# Shaping a nanobody against a bacterial cell division inhibitor

An isoleucine on one of the target's strands marks the spot where the binding loops of a nanobody meet. The target is a cell division inhibitor protein from Enterobacteriaceae, and the binder is a 126-residue VHH.

Target sequence: MKHQHYGTMEVIRQCAVPGTMVKYNDRIYKATANTRGKLTLTNIRENITIRDLVIEIYLDGKGEPLTN

Starting binder: EVQLVESGGGLVQPGGSLRLSCAASGRISDIALLAWYRQAPGKGRELVAGIIRDNPEFYADSVKGRFTISRDNAKNTLYLQMNSLRPEDTAVYYCVAGRRAGRYVYISPGRKSAYWGQGTLVTVSS

That isoleucine is target Ile12. The binder's CDR3 runs alongside it, making backbone hydrogen bonds to target Glu10 and Ile12, while the framework meets target Arg51, Leu53 and Val54. Numbering is sequential along each chain and follows no antibody scheme.

Every complex here is modeled, and every binding outcome is a prediction rather than a measurement. Each variant is built from and compared with the template, the best design so far. All mutations are in the binder.

## The framework beside target Leu53

Binder Phe58 rests against target Leu53. If we make F58I, do we lose affinity?

Prediction: No, affinity is kept, and the template stays as it is. Ile58 only grazes target Gln14, which suggests that the ring's contact with Leu53 is dispensable.

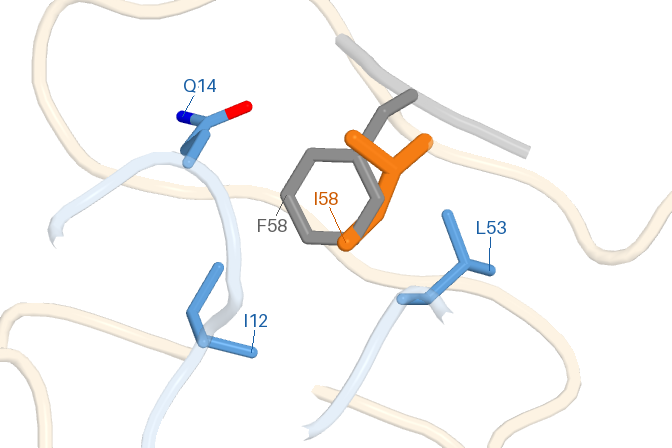
F58I near target Ile12, Gln14 and Leu53, with the old side chain in gray, the new one in orange and target residues in blue. Dashes in these pictures mark polar contacts in a single prediction; the discussion ignores those that don't recur across predictions.

Leucine is another aliphatic replacement for the ring touching target Leu53. Is F58L likely to harm binding?

Prediction: No, it is likely neutral, and Phe58 stays. Leu58 lies against target Ile12 instead, perhaps trading one hydrophobic contact for another of similar worth.

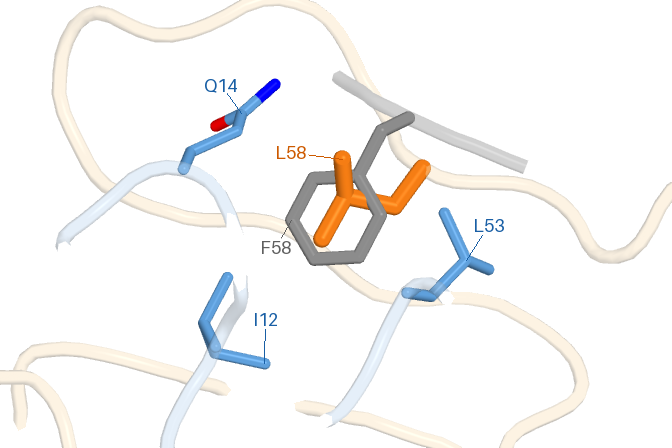
F58L with target Ile12, Gln14 and Leu53.

## CDR3 along the target strand

Binder Arg103 leans on target Val17. Is binding tighter or looser after R103W?

Prediction: Looser, so the mutation is dropped. The model cannot place this variant reliably, leaving no contacts to interpret. A broad, rigid indole may be hard to fit here.

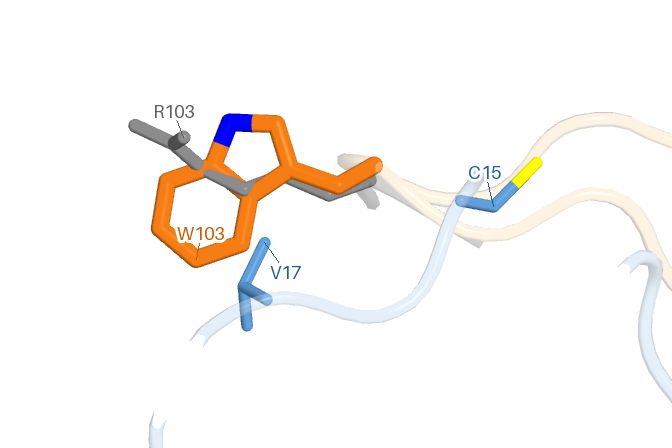
R103W with target Cys15 and Val17.

Binder Val105 pairs its backbone with target Ile12 and touches both Ile12 and Cys15. Is V105I a gain-of-affinity mutation?

Prediction: Yes, affinity improves, and V105I enters the template. Ile105 keeps the same partners, although binder Ile52 loses touch with target Ile12. The extra carbon probably fills the space better while preserving the β-branching that suits a strand.

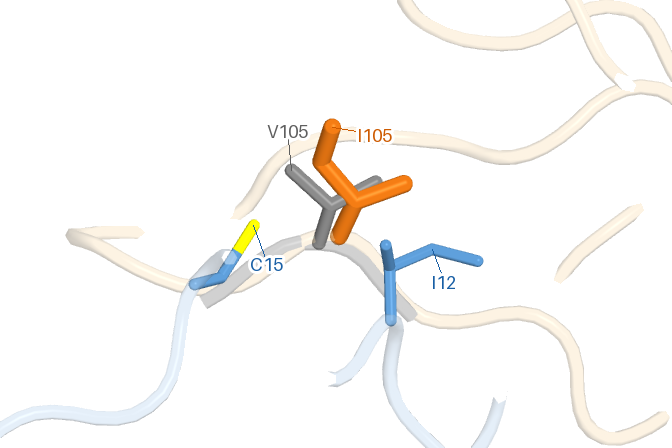
V105I with target Ile12 and Cys15.

Binder Tyr106 covers target Met9 and Val11, while binder Lys112 has no consistent partner. Does Y106W/K112Q strengthen the binder's hold?

Prediction: No, binding gets much weaker, and neither mutation is kept. Trp106 adds target Leu59 and Pro65 to its contacts, binder Arg111 reaches target Met9, and Gln112 remains unengaged. These added contacts do not explain the loss, and either mutation could be responsible.

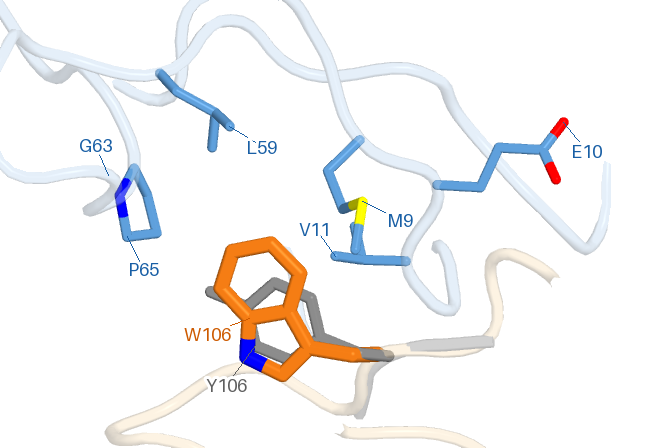
Y106W among target Met9, Val11, Leu59 and Pro65.

Binder Ser108 touches target Met9 and hydrogen-bonds to the backbone of target Glu10, while binder Phe58 still meets target Leu53. Does F58M/S108R damage binding?

Prediction: It does; binding suffers, and the pair is set aside. Met58 touches target Ile12 and Leu53. Arg108 lies along target Met9 and Glu10, but its hydrogen bond goes to the backbone of target Thr8. Losing the Glu10 bond is a plausible cost, though neither mutation is tested alone.

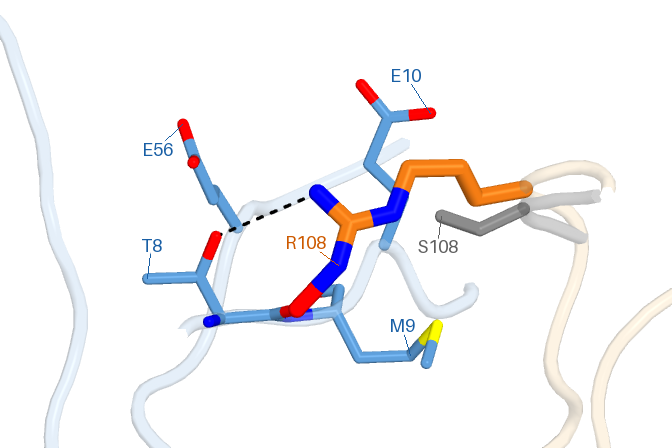
S108R with target Thr8, Met9, Glu10 and Glu56.

## Around target Ile12

Binder Ile105 sits against target Ile12 and Cys15, its backbone bonded to Ile12. If we make I105M, do we lose affinity?

Prediction: Yes, affinity falls sharply, and Ile105 stays. No dependable bound arrangement emerges. Valine and isoleucine both fare better, so this position seems to need a β-branched shape as well as hydrophobicity.

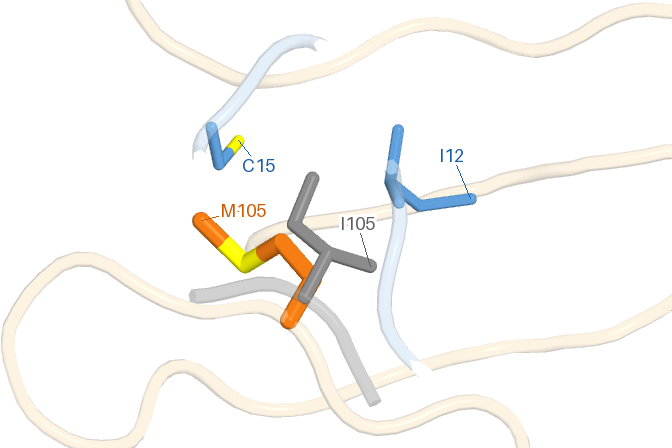
I105M with target Ile12 and Cys15.

From CDR1, binder Leu33 also presses on target Ile12. Is L33G likely to be harmful?

Prediction: Yes, likely very harmful, so Leu33 is retained. The modeled placement becomes uncertain. Glycine removes the side chain and frees the backbone, which may both uncover Ile12 and loosen the loop.

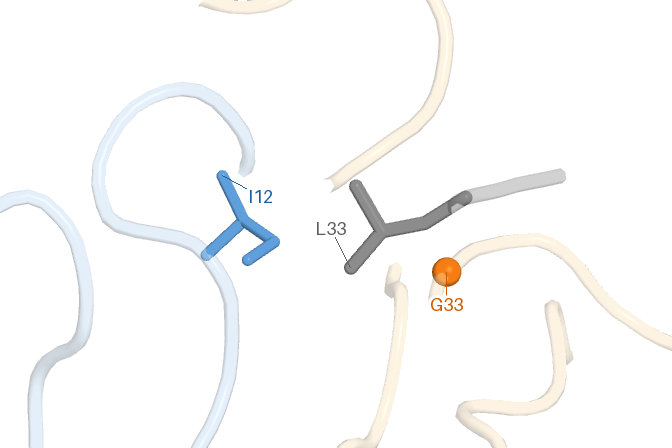
L33G beside target Ile12.

## The flanks of CDR3

Back at binder Arg103, the contact is with target Val17. Is binding tighter or looser after R103P?

Prediction: Tighter, and R103P joins the template. Pro103 still touches Val17, so no new partner accounts for the gain. Proline may steady the loop in its bound shape while offering a compact nonpolar surface.

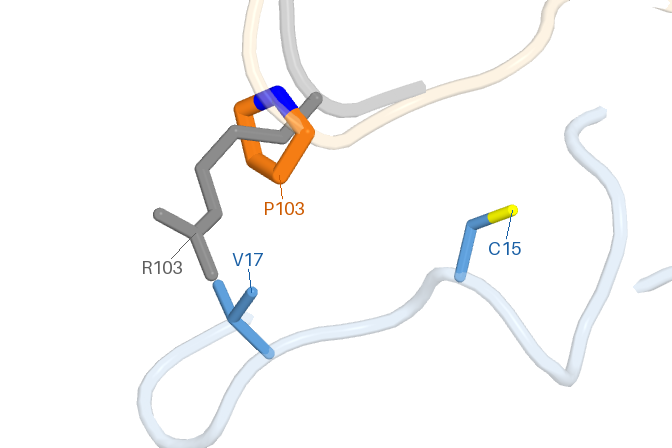
R103P with target Cys15 and Val17.

Binder Lys112 makes no lasting contact with the target. Is K112R a gain-of-affinity mutation?

Prediction: No, affinity is essentially unchanged, and Lys112 stays. Arg112 touches target Met9, hydrogen-bonds to the backbone of target Gly63 and forms a salt bridge with target Glu64. The cost of ordering and desolvating a long, charged side chain may cancel these gains.

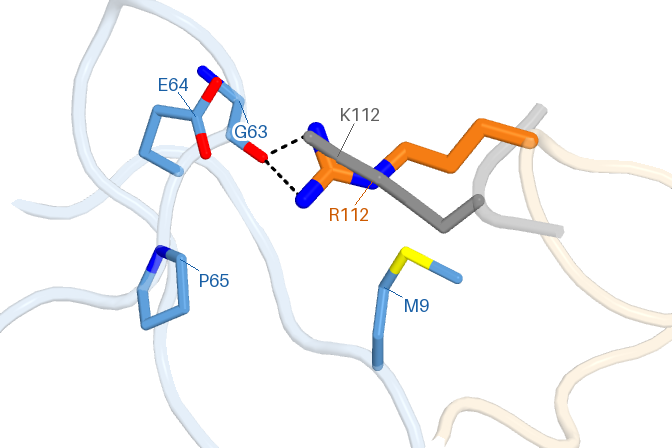
K112R with target Met9, Gly63, Glu64 and Pro65.

Binder Tyr104 nestles among target Val11, Thr20, Ile57 and Pro65, and hydrogen-bonds to Thr20. Does Y104D strengthen the binder's hold?

Prediction: No, binding gets far weaker, and Tyr104 remains. The model finds no convincing way to seat this variant. A short, charged aspartate is probably a poor match for the largely nonpolar patch that the ring covers.

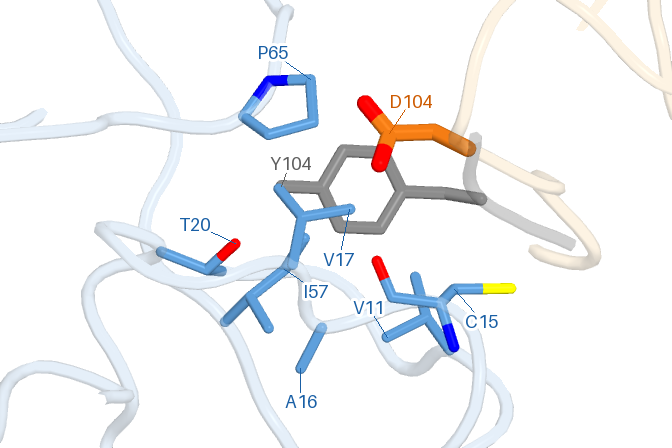
Y104D among target Val11, Thr20, Ile57 and Pro65.

## The strand from target Met9 to Ile12

Binder Tyr106 contacts target Met9 and Val11. Its neighbor Ile107 pairs backbones with target Glu10 and touches target Glu10, Ile12 and Val54. Does Y106V/I107V damage binding?

Prediction: It doesn't; binding improves, and both mutations enter the template. Val106 keeps only Met9, while Val107 retains the isoleucine's contacts and adds target Val11. Binder Leu47 loses target Leu53. Smaller, strand-favoring side chains may let CDR3 settle more comfortably, but the credit cannot be divided between them.

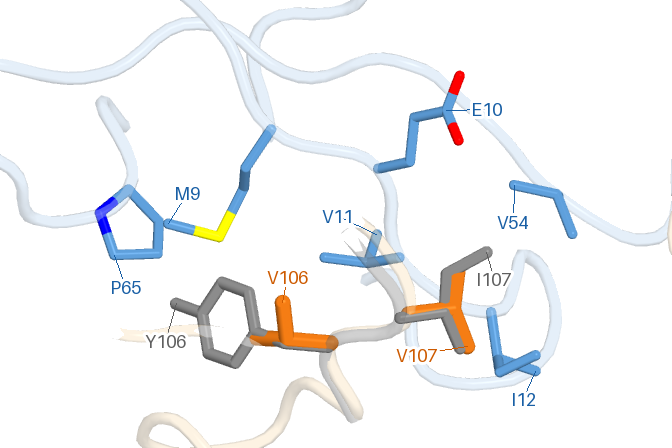
Y106V/I107V with target Met9, Glu10, Val11, Ile12 and Val54.

Binder Pro103 meets target Val17, and binder Val107 lies against target Glu10, Val11, Ile12 and Val54. If we make P103I/V107T, do we lose affinity?

Prediction: Yes, affinity falls, and the template stands. Ile103 still meets Val17. Thr107 keeps the backbone pairing and adds a hydrogen bond to Glu10's backbone, but its packing shrinks to Ile12. Lost nonpolar contact, lost proline rigidity or both could explain the drop.

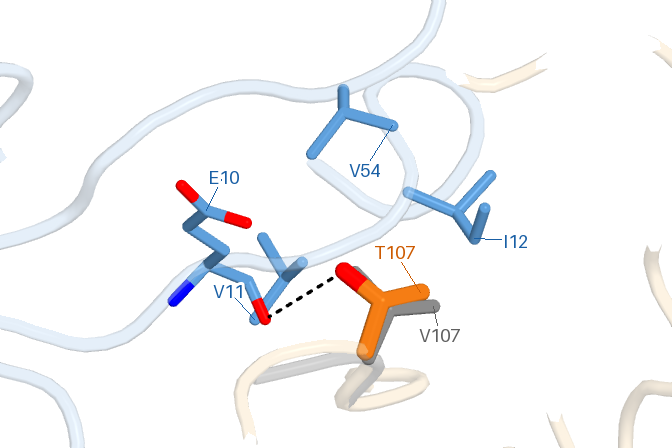
V107T with target Glu10, Val11, Ile12 and Val54.

Binder Leu33 approaches the same strand at target Ile12. Is L33I likely to harm binding?

Prediction: No, it is likely neutral, and Leu33 stays. Ile33 preserves the contact, suggesting that either branching pattern serves at this size.

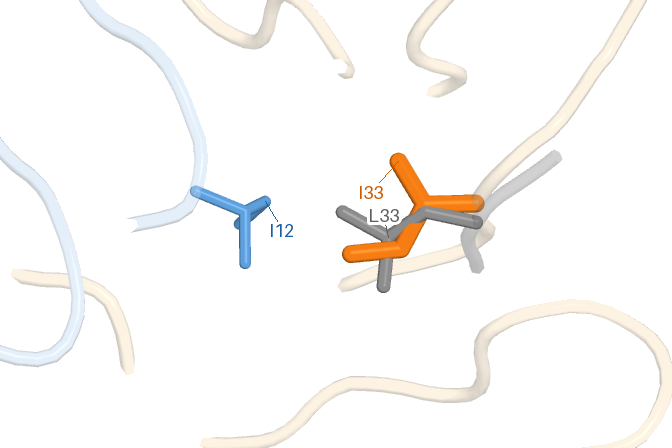
L33I beside target Ile12.

With binder Leu33 on target Ile12, binder Lys112 now just brushes target Glu64. Is binding tighter or looser after L33Y/K112N?

Prediction: Much looser, and both mutations are discarded. Tyr33 holds no stable contact with the target, and Asn112 only skims target Met9. Tyrosine may be too bulky to sit against Ile12, although a contribution from K112N cannot be excluded.

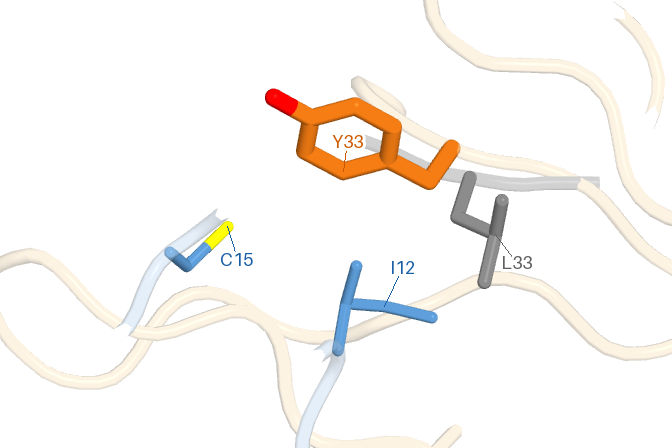
L33Y with target Ile12 and Cys15.

Binder Val107 bonds to the backbone of target Glu10 and touches that residue along with target Val11, Ile12 and Val54. Is V107N a gain-of-affinity mutation?

Prediction: No, it greatly reduces affinity, so Val107 is kept. Asn107 holds on to Glu10 and Val11 and adds a hydrogen bond to Val11's backbone, but loses Ile12 and Val54. The polar bond apparently cannot repay the lost hydrophobic packing.

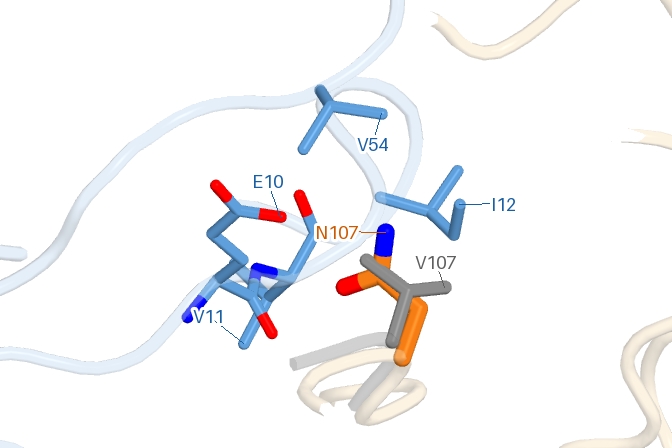
V107N with target Glu10, Val11, Ile12 and Val54.

## The whole interface

The best design is the template produced by Y106V/I107V. It carries R103P/V105I/Y106V/I107V, all in CDR3, and is predicted to bind far better than the start, with a confidently modeled interface.

Final binder: EVQLVESGGGLVQPGGSLRLSCAASGRISDIALLAWYRQAPGKGRELVAGIIRDNPEFYADSVKGRFTISRDNAKNTLYLQMNSLRPEDTAVYYCVAGRRAGPYIVVSPGRKSAYWGQGTLVTVSS

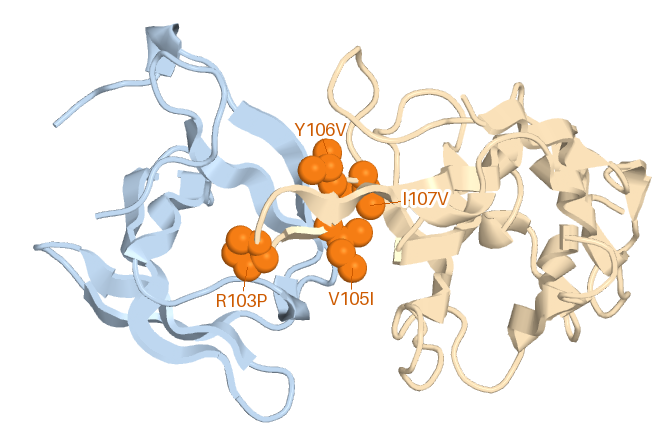
The final complex, with the target in pale blue, the binder in pale orange and side chains that differ from the start as orange spheres.

## What this target wants from a binder

The predictions favor a CDR3 that pairs its backbone with target Glu10 and Ile12 and presents compact, β-branched hydrophobic side chains: isoleucine at binder position 105, with valines at 106 and 107 favored as a pair. Just before them, Pro103 suits target Val17, and Tyr104 covers the nonpolar patch around target Val11, Ile57 and Pro65 while bonding to Thr20. Binder Ser108 extends the hydrogen bonding to target Glu10.

Outside CDR3, the models favor leucine or isoleucine at binder position 33, against target Ile12. Binder position 58 accepts phenylalanine, leucine or isoleucine, and 112 accepts lysine or arginine. Binder Leu47 on target Val54 and the salt bridge from binder Asp61 to target Arg51 persist, though their worth is untested.

The predictions argue against glycine at binder position 33, tryptophan at 103, aspartate at 104, methionine at 105 and asparagine at 107. Tyrosine at 33, tryptophan at 106, threonine at 107 and arginine at 108 are suspect, but appear only in paired mutations. On this surface, a close nonpolar fit is a better guide to predicted affinity than added contacts or hydrogen bonds.